Interface variants of a minibinder against the RhaS helix-turn-helix domain

An arginine ringed by acidic binder side chains stood out in the modelled site on the target, the AraC/XylS-type helix-turn-helix domain of the transcriptional activator RhaS from Yersinia pestis bv. Antiqua. All structures and binding changes described here were computed predictions, not experimental observations.

Target sequence: YQLLDWLQNNYSEAVEWPELADRFALPLRTLHRQLKNKTGMTPQRYLTRLHLLQARHQLCYSDNSVTDIAYLCGFGDSNHFSTLFKREFSQSPRDLRSQ

Starting binder: SELEKAEGEALAERILPFVSKVAEIIGEGKKRKFPEEKKQIEIYKEMAKKAKGMSEEDRELVLENLEELLESINDREASQ

The 80-residue binder engaged the target through helices 1 and 3. Its E9, E13 and D58 formed salt bridges with that arginine, target R29, while its L16 lay against target L28, R29 and H32. Each mutant was built on the best design so far, the incumbent, and compared with it. Edits were carried forward only where stated.

The first mutant combined L61Q and E64Y in helix 3, where L61 had rested on target H32, and E64 had paired with target K36 and touched T42. It ranked far worse. No reliable bound pose emerged, so the loss could not be traced to either edit.

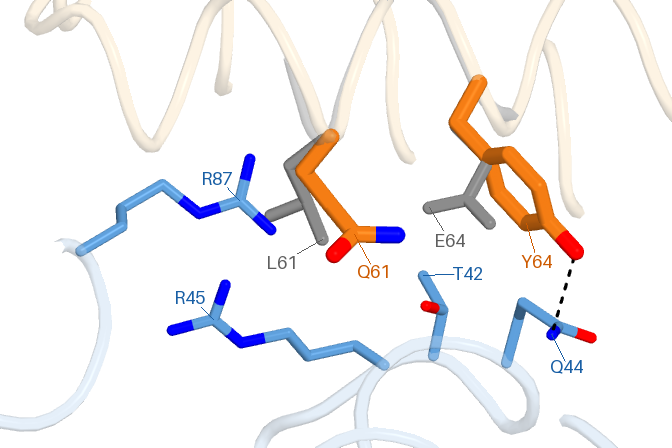
L61Q and E64Y near target T42, Q44, R45 and R87, with the old binder overlaid on the new pose (old side chains gray, new ones orange, target residues blue). Here and below, any dashes link polar atoms that lie close in one sampled model; only those that persist from model to model count as bonds in the text.

In helix 1, E9Y replaced a glutamate salt-bridged to target R29. The predicted effect was strongly negative. The tyrosine still lay against R29, and several other contacts shifted. Losing the charge pair may have mattered in this background, but the contacts did not clearly explain so large a drop.

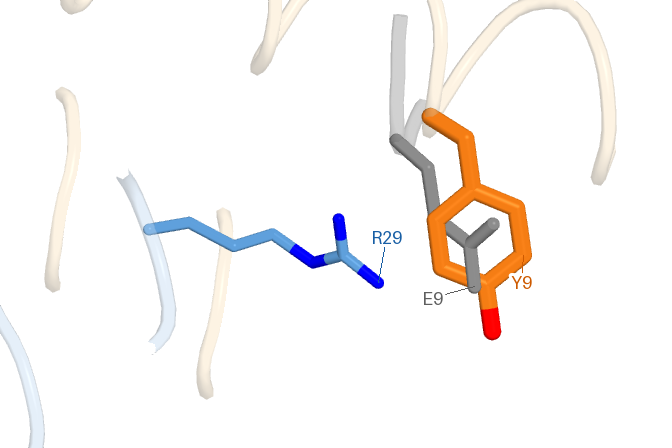
E9Y beside target R29.

Near the end of helix 3, R76F replaced an arginine that paired with target D77 and leaned on H80. The mutant outperformed the start in silico and became the incumbent. F76 kept the H80 contact, and binder G27 gained a backbone hydrogen bond to target G76. An aromatic ring may suit the histidine surface better than a flexible, charged chain.

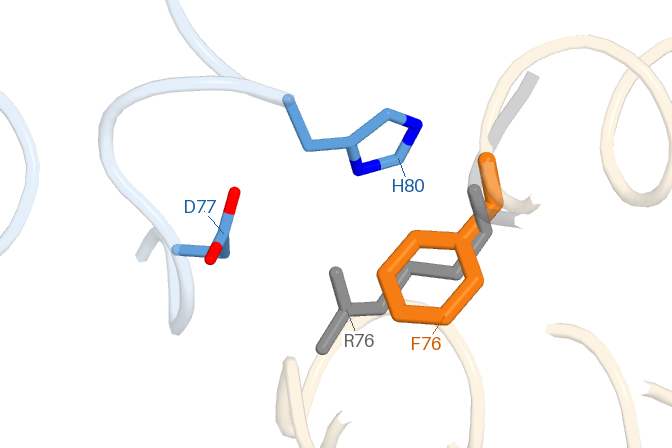
R76F with target D77 and H80.

E13D shortened a helix 1 glutamate that engaged both the charge and the backbone of target R29. The ranking was essentially unchanged. Aspartate kept the salt bridge but not the hydrogen bond, and binder E9 lost its own bridge, suggesting some latitude in how acids surround this arginine.

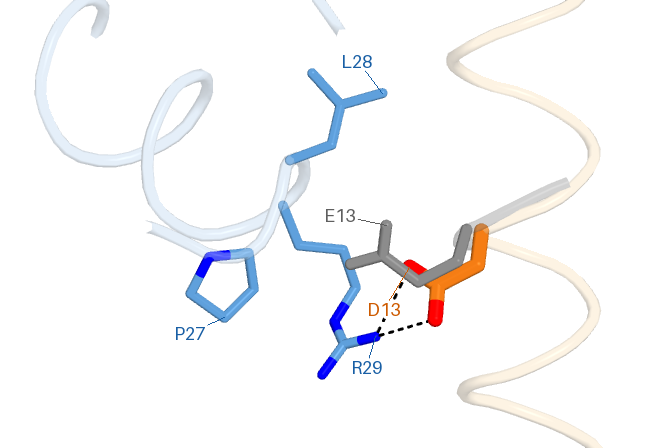
E13D with target P27, L28 and R29.

G29Y altered a binder loop glycine that only grazed target G76 and D77. The predicted effect was neutral. The tyrosine spread over target F75, G76, D77 and H80 and hydrogen-bonded to the histidine. Loss of the binder's G27 backbone bond and E9 salt bridge may have offset these gains.

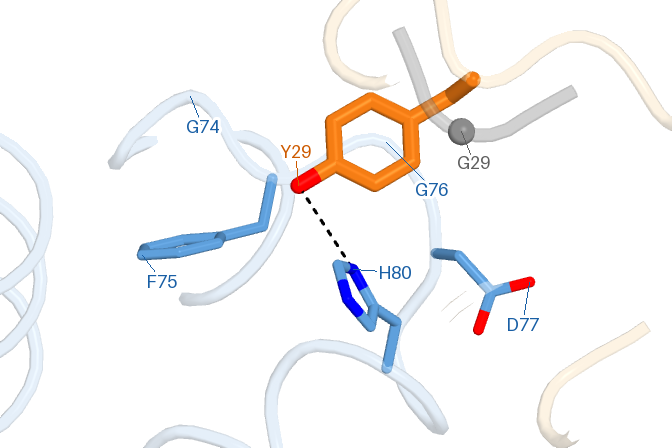
G29Y with target F75, G76, D77 and H80.

At the end of helix 1, E28K reversed the charge of a residue in marginal contact with target G76. It scored level with the incumbent. The lysine stayed peripheral, and a new salt bridge from binder K31 to target D77 brought no evident benefit.

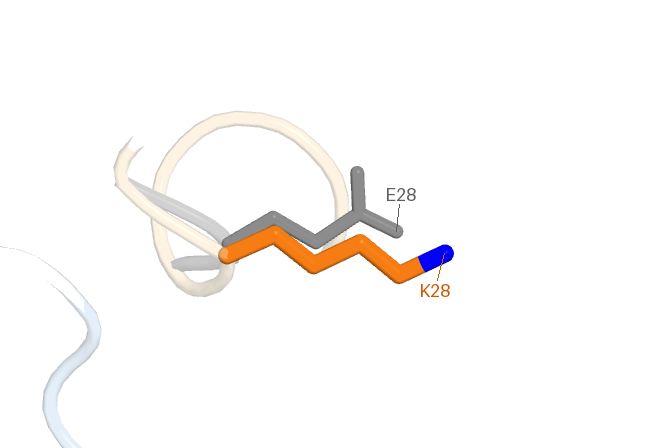
The binder's E28K edit.

G29T put threonine at the loop glycine beside target G76 and D77. This was predicted to diminish binding sharply. T29 found no steady partner, and the hydrogen bonds from binder E13 and G27 to the target backbone disappeared. Because tyrosine had been tolerated here, threonine's branching close to the backbone may have strained the loop.

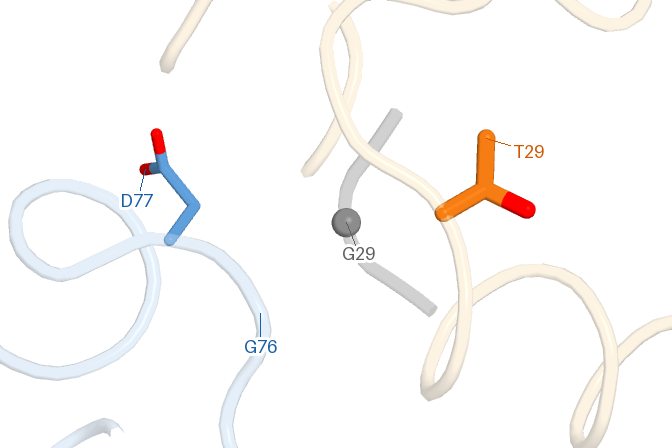
G29T with target G76 and D77.

In helix 3, E57Q neutralized a glutamate salt-bridged to target R33. The mutant ranked about the same. Glutamine stayed against R33 and hydrogen-bonded to it, so a neutral polar partner apparently sufficed.

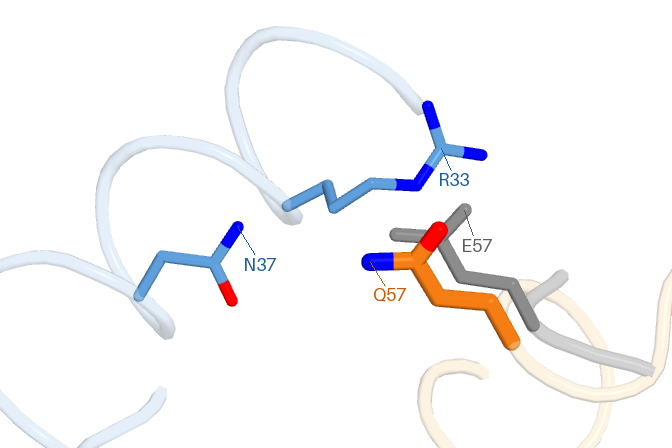
E57Q with target R33 and N37.

E57W exchanged the same partner of target R33 for a large aromatic residue. It underperformed in silico. Tryptophan touched R33 without a polar bond, and new salt bridges from binder E68 and E71 to target R45 did not make up the difference. Given the glutamine result, bulk or lost hydrogen bonding was a likelier cause than lost charge.

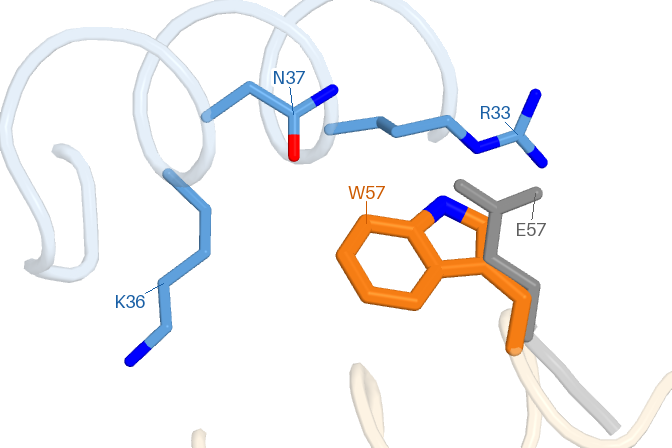
E57W with target R33, K36 and N37.

A23N and L61M changed a helix 1 alanine against target Q44 and the leucine that now touched target R29 and H32. Predicted binding hardly moved. Both replacements kept those partners, consistent with methionine supplying much the same nonpolar surface as leucine.

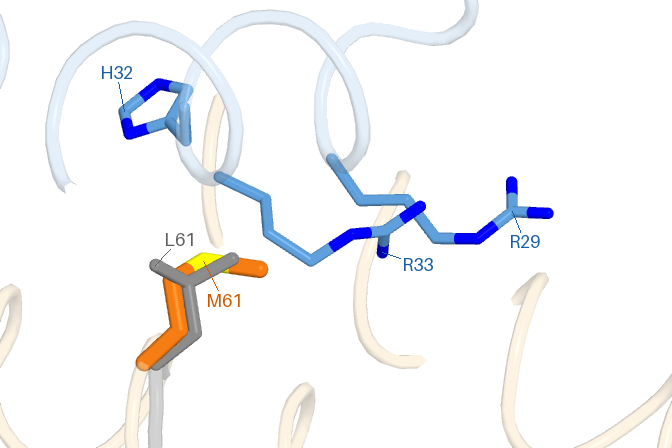
L61M with target R29, H32 and R33.

A78K added a charge at a helix 3 position with no lasting target contact. The mutant scored on a par with the incumbent. Lysine also failed to engage the target, which probably explained the indifference.

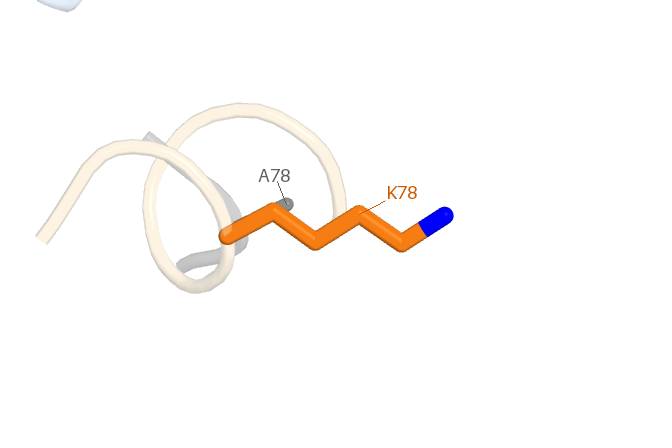
The binder's A78K edit.

A23Q and S79Q lengthened small residues lying against target Q44 and H80, respectively. Together they scored below the incumbent. Q23 retained its partner, while Q79 touched target N79 and H80 and hydrogen-bonded to T83. However, target R29 lost its salt bridge with binder E9 and its hydrogen bond with E13. One or both longer chains may have nudged the binder out of register.

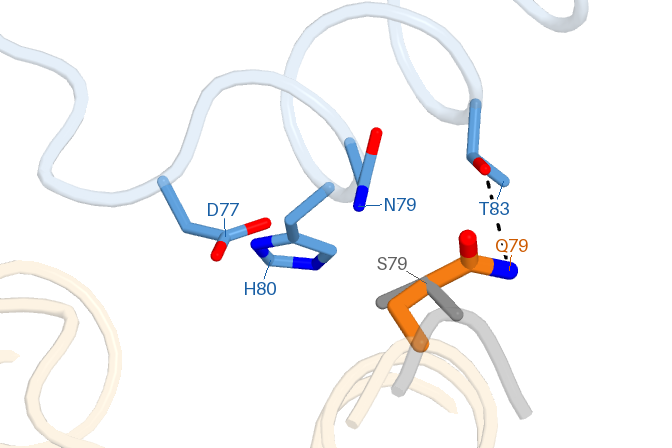
S79Q with target D77, N79, H80 and T83.

E9Y was next combined with L61N, replacing an acid paired with target R29 and the leucine on target R29 and H32. The combination made little predicted difference. Y9 lay against R29, N61 only brushed target R33 and K36, and binder E57 gained a hydrogen bond to target N37. Either L61N or the F76 background might have absorbed the earlier E9Y penalty, but the contacts did not settle this.

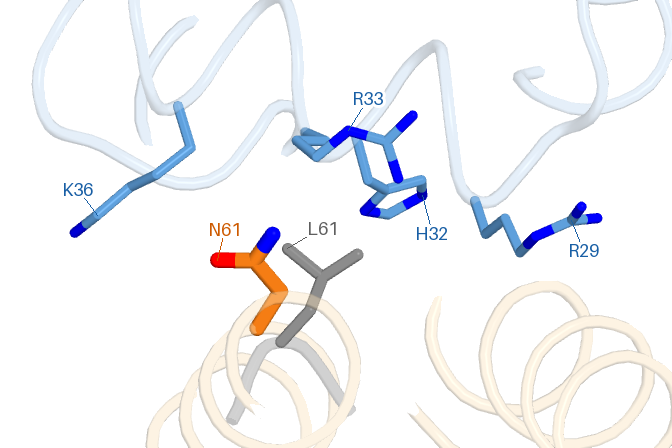
L61N with target R29, H32, R33 and K36.

E71Q neutralized a helix 3 glutamate that had paired with target R87 at the start but lacked a steady partner in the incumbent. It ranked neither better nor worse. Glutamine was likewise unengaged, suggesting that this charge was dispensable.

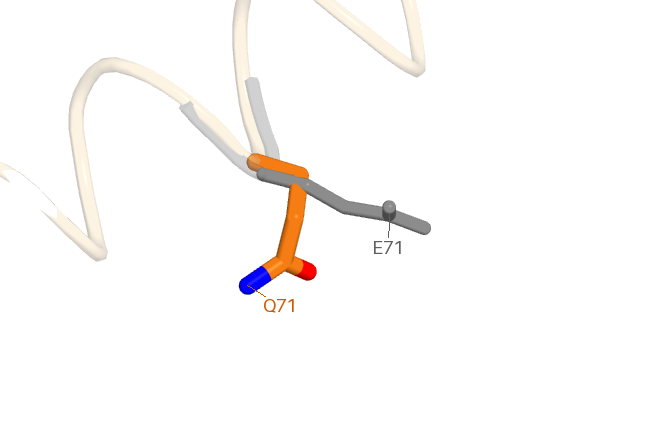
The binder's E71Q edit.

P17R and D75L replaced a helix 1 proline on target L28 and a helix 3 aspartate salt-bridged to target R87. The pair was predicted to boost binding, and both edits entered the incumbent. R17 contacted target P18, while L75 settled against target T83 and R87. Removing proline may have steadied the helix, and leucine may have suited the nonpolar parts of its neighbors, but neither edit was tested alone.

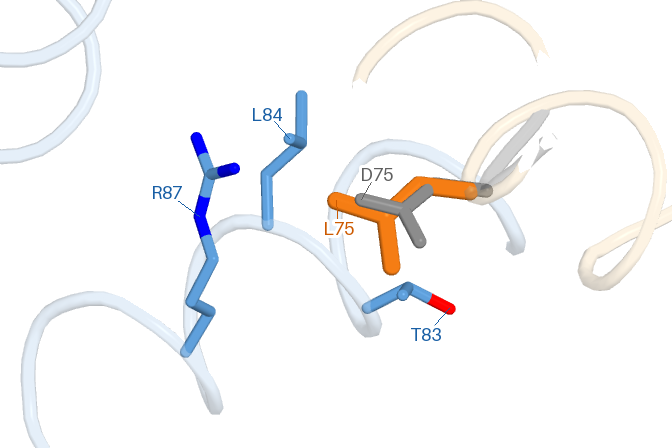
D75L with target T83, L84 and R87.

E57W was then paired with E68Q, altering the glutamate bridged to target R33 and another in helix 3 that hydrogen-bonded to target T42. The mutant scored far below the incumbent. Q68 preserved its bond, but W57 had no stable contact, and binder D58 lost its salt bridge to R33. Disruption around R33 was a plausible cause, although E68Q may have contributed.

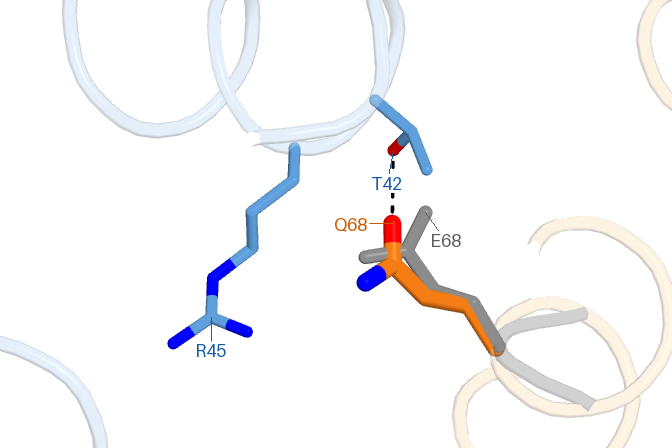
E68Q with target T42 and R45.

In helix 1, A23N and G27A changed the alanine on target Q44 and the glycine bonded to the backbone of target G76. The predicted effect was slightly positive, and both edits were kept. Those contacts persisted, and binder E24 came to rest against target E16. Alanine may have stabilized the helix, though its contribution was not separated from that of asparagine.

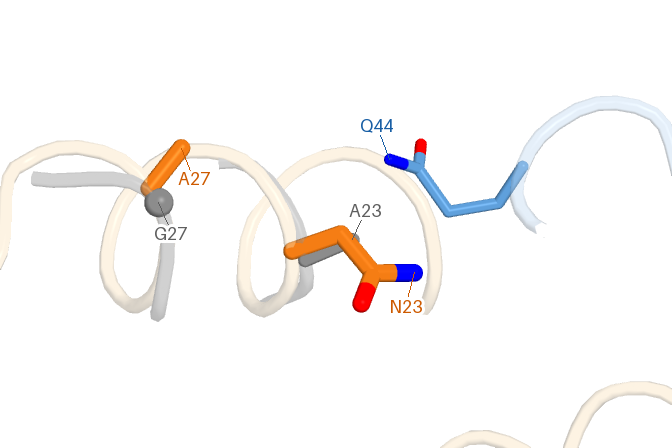
G27A and A23N with target Q44.

This mutant was the best overall. It carried P17R, A23N, G27A, D75L and R76F, had a confidently predicted interface, and ranked far better than the start.

Final binder: SELEKAEGEALAERILRFVSKVNEIIAEGKKRKFPEEKKQIEIYKEMAKKAKGMSEEDRELVLENLEELLESINLFEASQ

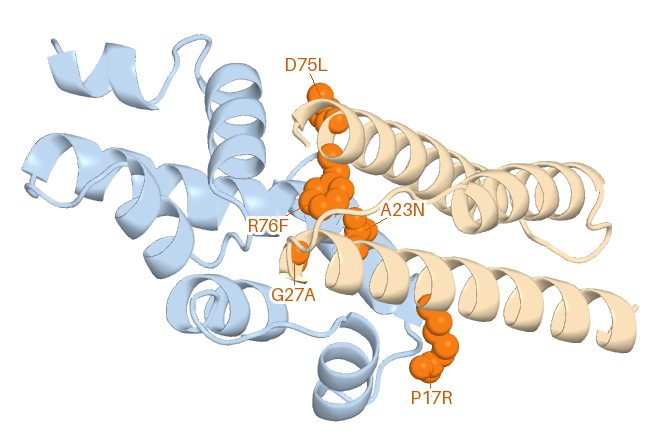
The final complex, with the target pale blue, the binder pale orange and side chains that differ from the start as orange spheres.

Overall, the predictions favored a binder that met the target's basic R29, R33 and K36 with acids at positions 9, 13, 57, 58 and 64, although glutamine served equally at 57 and the need for E9 depended on context. Binder L16 and L61 covered target R29 and H32, S20 lay against target W17 and P18, and E68 hydrogen-bonded to target T42. Of these, L16 and S20 were never varied.

At the other end of the site, the predictions favored nonpolar packing: phenylalanine at binder position 76 against target H80 and, jointly with arginine at 17, leucine at 75 against target R87. Alanine at binder position 27, its backbone bonded to target G76, was slightly favored together with asparagine at 23. The binder changes disfavored were tryptophan at 57, threonine at 29, tyrosine at 9 in the starting background, and the pairs L61Q with E64Y and A23Q with S79Q.